An acidic helix poses a chemical problem for a binder: its carboxylates are comfortable in water, and covering them is costly unless they receive new partners. The site here, on the type II toxin-antitoxin system MqsR family toxin, mixed such charges with small hydrophobic side chains, and the binder was a nanobody.

Target sequence: MPVKRTPHHDLKAIQAKFADVDTLEITSKAARDAQKIGYSLEDIVDVVQALEPGDFIKSETAHNPPNHRLWHDTYNIPCDGLWLYLKFAGETLIDVVLTSFKEV

Starting nanobody: DVQLVESGGGLVQPGGSLRLSCAASGFTSSIRRMSWFRQAPGKEREFIGAIIVLVGRTYYAVSEKGRFTISRDNSKNTLYLQMNSLRPEDTAVYYCAAGLGPALSSDESEFDYWGQGTLVTVSS

Folding the sequences together gives this model.
């Protein structure tokens, strides 16, 4: 499946969409994983807002089940002595969701 | 409640450098953004830049030319502004501000607490 070295979902658009806890689209698993390492929903918003293009790791389509239209954009960002792994998944910006928020 | 106190202002010659400090006290755990603004005589207050407190990353006004650097000492709840290559047009009262909201904004209405300001005069 294709892997890209540039984000599939525009980062500035993601940041605009997820600029508030009320607009944050996040899975229950990602929220629980964040809570386990001490990150509230407000903290998650702050981390998303702080992302820079250089934090981008890769973009690839979904593997299980395979979906060539569903793109996963992965970021790593240092915060508070940890390296955080964030993943945004969706076919388009309209349906993109933060599906991973955990320590690398 | 949050209190902000700026210090480090004064008279400096053109081309000189100056470091401003802003000490935060009170209920500082609620602060999500800290920022520097300035107001020259007869002008509106203008955004210089801000720091995202949780992550420690900074962002600056589009007009900023790279002469100013914002940093924060987490252990002291103190925000700094390093100003280099100072020019007479940098003469202004410099304000520290703190915001409780999540937005990456340059709008002063997004900052909830303000210091009294410290005067910087750049003159021969």

All structures and outcomes below were computed, not measured. Residues are numbered sequentially along each chain, without an antibody scheme.

At the start, the binder's CDR1 residues Arg32 and Arg33 formed salt bridges with target Asp46. In CDR2, Ile52, Leu54 and Val55 lay against the helix, and Arg57 paired with target Glu52 and Asp55. In CDR3, Pro102 and Leu104 touched target Asp20 and Gln49, respectively. This design served as the first running best.

In step 1, R33Q+R57G+L104W left the predicted interface far less stable. The changes removed the charges that had paired with target Asp46, Glu52 and Asp55, and enlarged the side chain facing target Gln49. Lost charge pairing was a plausible cause, but no reliable pose emerged to test it.

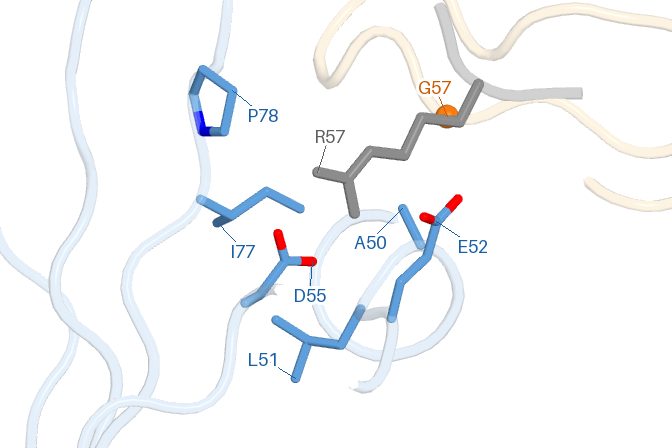
R57G, with the old side chain gray, the new orange, and target residues including Glu52, Asp55 and Ile77 blue. Only one of the repeated predictions is pictured each time, with dashes for its possible hydrogen bonds; the description keeps to bonds found in a majority of the models.

In step 2, L54S+E110S made the modelled binder much less sticky. Binder Leu54 had rested against target Asp43 and Asp46, whereas Glu110 in CDR3 had no lasting contact. Serine may have covered too little of the helix, although the variant could not be placed with confidence.

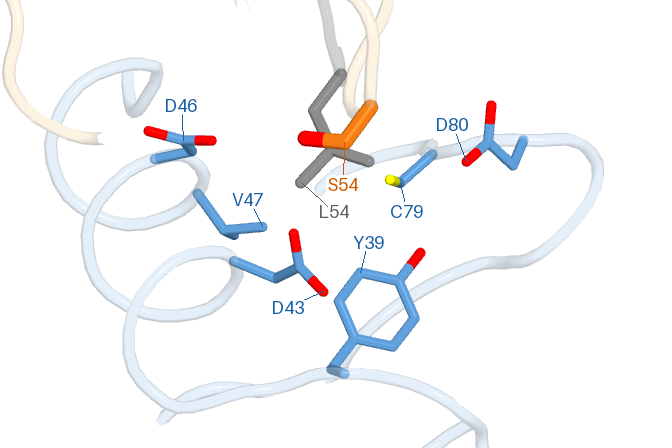
L54S beside target Tyr39, Asp43 and Asp46.

Step 3, R32K+R33K, had far lower predicted affinity than the running best. Both arginines had paired with target Asp46, and Arg32 also hydrogen-bonded to the backbone of target Glu42. Lysine keeps the charge but lacks arginine's flat array of hydrogen-bond donors, so charge alone was perhaps insufficient. The new contacts remained uncertain.

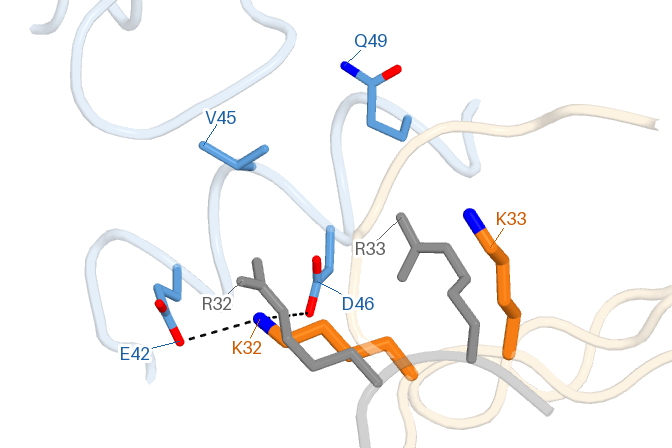
R32K+R33K near target Glu42 and Asp46.

Step 4 altered the binder by L54Q+P102H+L104Q, and its computed grip stayed about the same. Binder Gln54 touched target Tyr39 and Asp43, giving up Asp46. His102 traded proline's contact with target Asp20 for hydrogen bonds to Glu42 and Asp46, and Gln104 bonded to the backbone of target Gln49. These bonds may only have repaid the cost of removing polar groups from water. The changes were not kept.

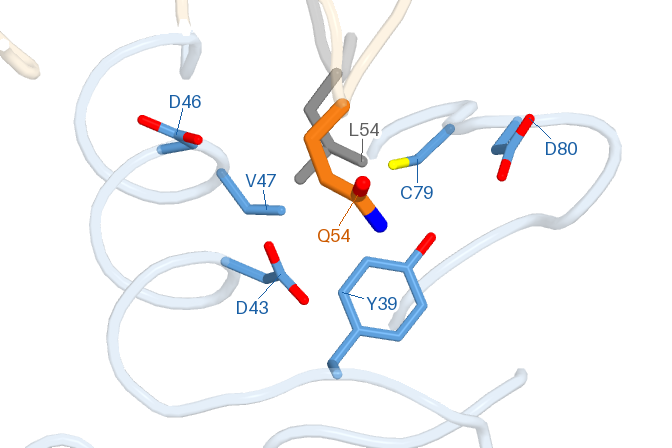
L54Q among target Tyr39, Asp43 and Asp46.

With V55Y+R57N in step 5, predicted binding became much looser. Binder Val55 had fitted against target Val47 and Ala50, where tyrosine might be too bulky, and neutral asparagine could not replace Arg57's salt bridges. No dependable structure distinguished these explanations.

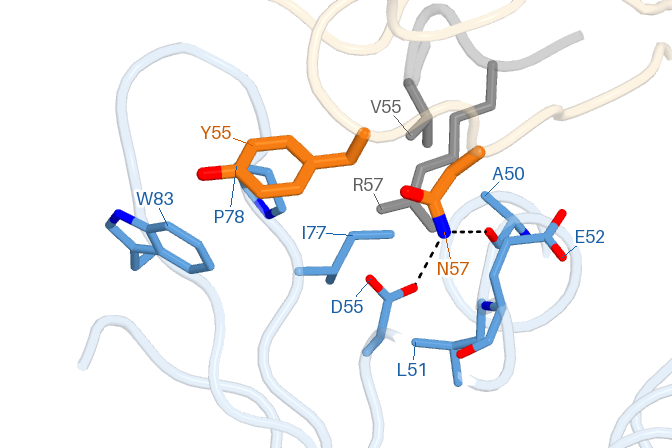
V55Y+R57N near target Ala50, Glu52, Asp55 and Ile77.

After R32Q+R33S+L54K in step 6, the modelled interface was far less stable. Both CDR1 charges facing target Asp46 were gone. A lysine at binder position 54, previously beside the same acid, apparently did not compensate, though its placement was unresolved.

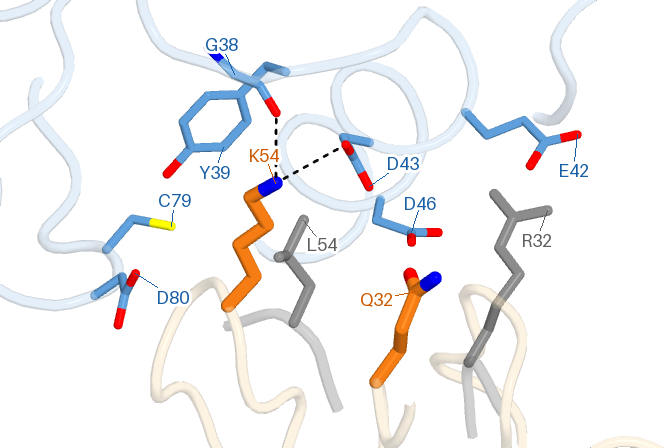
R32Q+L54K near target Glu42, Asp43 and Asp46.

In step 7, P102A+L104R rendered the binder stickier in the prediction and became the running best. Binder Ala102 lay against target Val45, whereas proline had touched Asp20. Arg104 retained leucine's contact with target Gln49 and added a hydrogen bond to its backbone, while binder Ile52 also gained contact with that glutamine. Arginine's long stem and donor-rich tip plausibly suited this spot, but the two changes shared the credit.

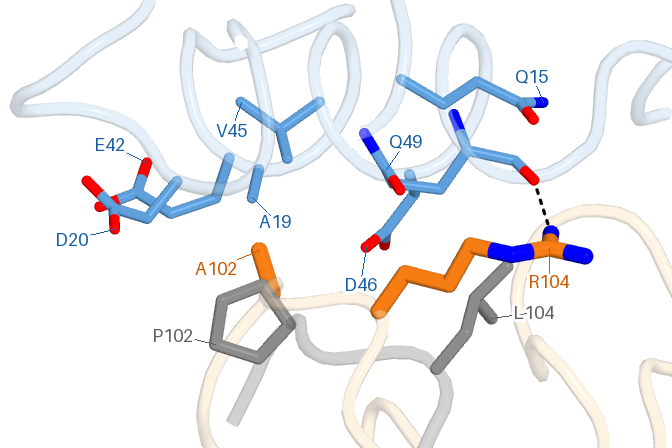
P102A+L104R beside target Asp20, Val45 and Gln49.

Step 8, V55F+R104K, fell far below the new running best in expected affinity. Phenylalanine may have crowded target Val47 and Ala50, as suspected for tyrosine, while lysine may have missed Arg104's backbone bond. Without a trustworthy pose, both ideas remained conjecture.

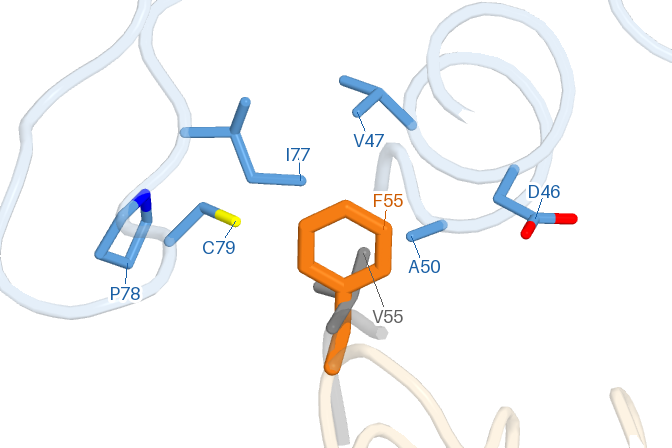
V55F near target Val47, Ala50 and Ile77.

Step 9 brought R32Y+L54H, greatly loosening the predicted grip. In the running best, Arg32 paired with target Asp43 and Asp46, and Leu54 touched both, along with target Tyr39 and Cys79. The replacement rings offered different shapes and little positive charge, and the variant found no convincing position.

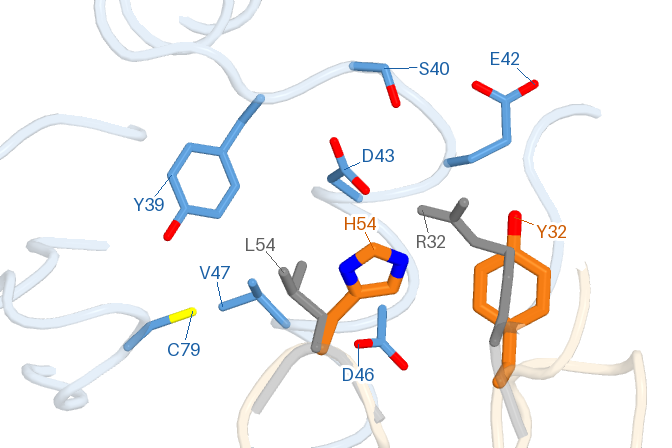
R32Y+L54H near target Tyr39, Asp43 and Asp46.

Introducing R32W+R104I in step 10 gave much looser computed binding. Tryptophan could not reproduce Arg32's salt bridges, nor could isoleucine's side chain donate a hydrogen bond to target Gln49. Hydrophobic bulk seemed a poor exchange for these polar contacts, although the bound arrangement was uncertain.

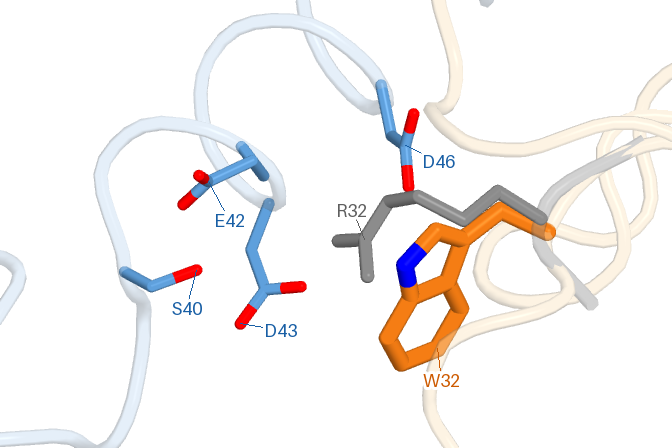
R32W, with the variant laid onto the earlier design's pose, near target Glu42, Asp43 and Asp46.

After I52M+A102S in step 11, the interface was predicted to be more stable, and both changes were carried forward. Binder Met52 kept isoleucine's contacts with target Gln49 and Ala50 but left Asp46. Ser102 still touched target Val45 and hydrogen-bonded to Asp46, which lost its salbridge partner, binder Arg33. The small hydroxyl may have offered that carboxylate an alternative, though its effect could not be separated from methionine's.

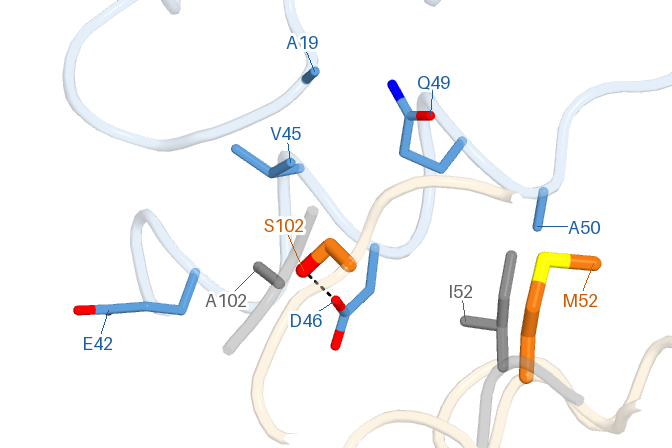
I52M+A102S beside target Val45, Asp46, Gln49 and Ala50.

In step 12, A103V+R104I left the modelled binder far less sticky. Binder Val103, in CDR3, only grazed target Ala19, much as alanine had. Ile104 rested against target Gln49 without arginine's backbone hydrogen bond, making that loss the likelier explanation.

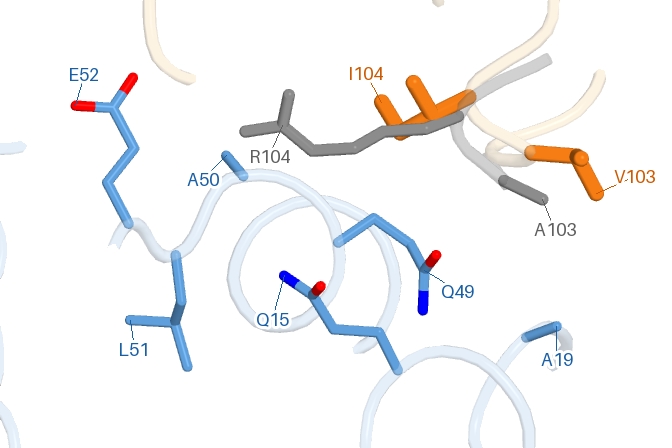
A103V+R104I near target Ala19 and Gln49.

Step 13, S102A+A103V+E110S, had higher predicted affinity and became the running best. Binder Ala102 gave up serine's hydrogen bond but lay against target Asp46 and Gln49. Val103 now settled against target Ala19, and Arg104 gained contact with target Ala50. Ser110 made no lasting contact, and Arg32 exchanged its salt bridge with target Asp43 for a backbone bond to Glu42. Valine's presence here further implicated R104I in the previous result.

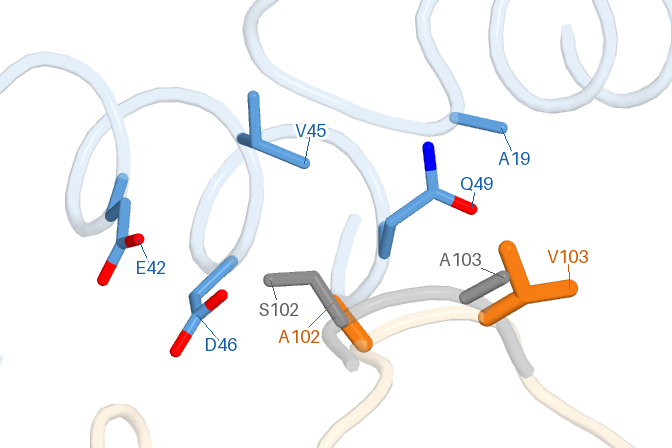
S102A+A103V beside target Ala19, Asp46 and Gln49.

Step 14 applied M52I+A102S+R104Q, and the computed grip loosened sharply. Binder Arg104 had by now bonded to the backbones of target Gln49 and Ala50 and paired with Glu52; glutamine merely leaned on Gln49. Val103 also lost its packing against target Ala19, and regained CDR1 salt bridges did not compensate. Since Ile52 and Ser102 had each appeared in a running best, suspicion fell mainly on position 104.

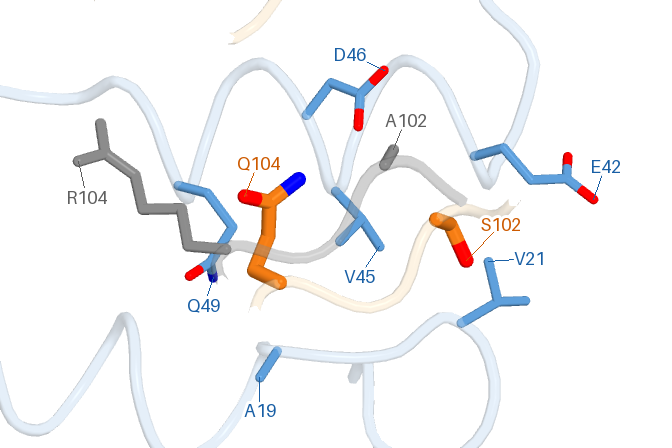
A102S+R104Q, with the old binder laid onto the new pose, near target Val45, Asp46 and Gln49.

With M52I+L54S+R104L in step 15, expected binding was far looser. Leucine removed the charge and side-chain donors at binder position 104, while serine shortened the residue covering target Asp43 and Asp46. Either could have mattered, but no credible pose was obtained.

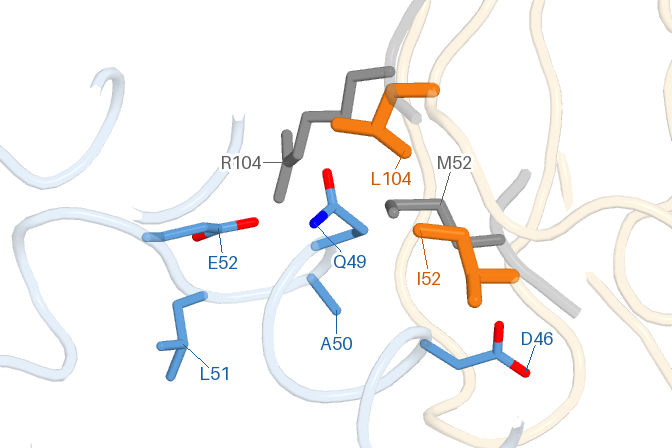
M52I+R104L near target Gln49, Ala50 and Glu52.

After R57K+R104P in step 16, the predicted interface was much less stable. Binder Lys57 preserved arginine's contacts, including the salt bridges with target Glu52 and Asp55. Pro104, which cannot donate hydrogen bonds and constrains the backbone, scarcely reached target Gln49. The contacts therefore pointed toward position 104, without proving lysine harmless.

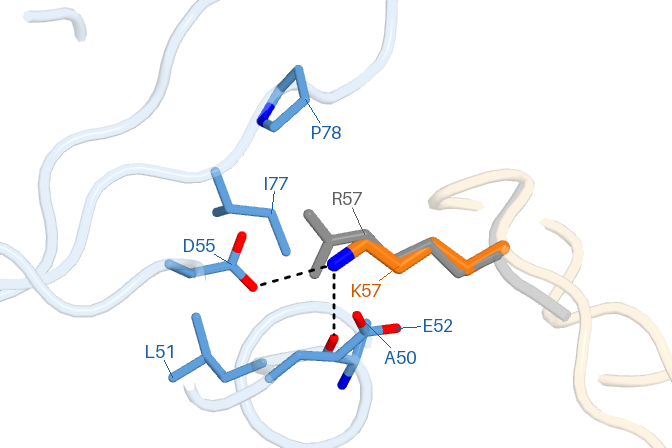
R57K beside target Ala50, Glu52, Asp55 and Ile77.

In step 17, L54V+V55A+R104K made the modelled binder less sticky, a plain but smaller decline. Binder Val54 still touched target Asp43 and Asp46, but Ala55 lost valine's close fit against target Val47, Ala50 and Ile77. Lys104 touched target Ala50 without arginine's hydrogen bonds or salt bridge. Both losses probably contributed.

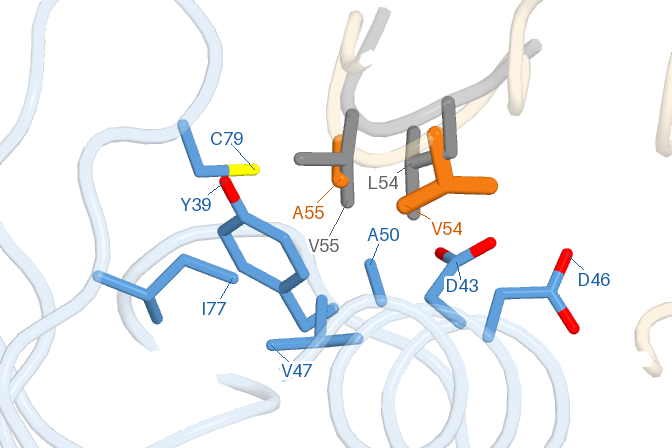
L54V+V55A near target Asp43, Asp46, Val47 and Ala50.

The best design overall came from step 13. It carried I52M+P102A+A103V+L104R+E110S and ranked far above the start in predicted binding.

Final sequence: DVQLVESGGGLVQPGGSLRLSCAASGFTSSIRRMSWFRQAPGKEREFIGAIMVLVGRTYYAVSEKGRFTISRDNSKNTLYLQMNSLRPEDTAVYYCAAGLGAVRSSDESSFDYWGQGTLVTVSS

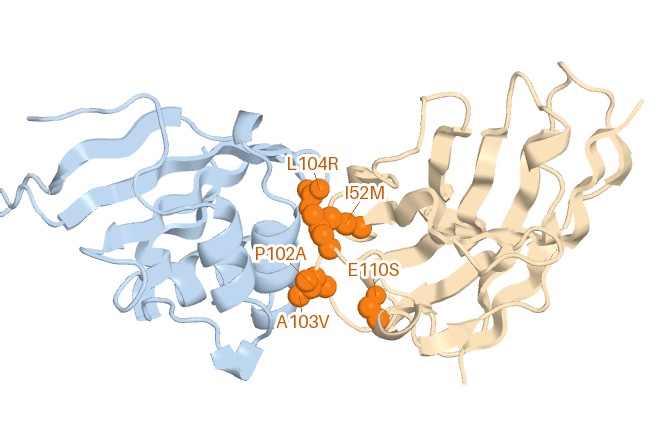
The whole final complex, with the target pale blue, the binder pale orange and side chains differing from the start as orange spheres.

Taken together, the predictions favored arginines at the target's acids, with moderately sized nonpolar residues between them. Binder Arg32 served target Asp46 and the Glu42 backbone, Arg57 served target Glu52 and Asp55, and Arg104 joined target Glu52 and the backbone at the helix's end. Binder Met52, Leu54 and Val55 covered the helix, with a small alanine or serine at 102 and Val103 against target Ala19. Arg33 was retained without a steady final contact, and position 110 made none.

Although changes always came in groups, the lower-ranked variants suggested what to avoid: replacing the interface arginines, even with lysine at 32 or 104, shrinking Leu54 to serine, or putting either an aromatic ring or alanine at 55. The favored binder offered both positive charge and hydrogen-bond donors able to reach the target's backbone.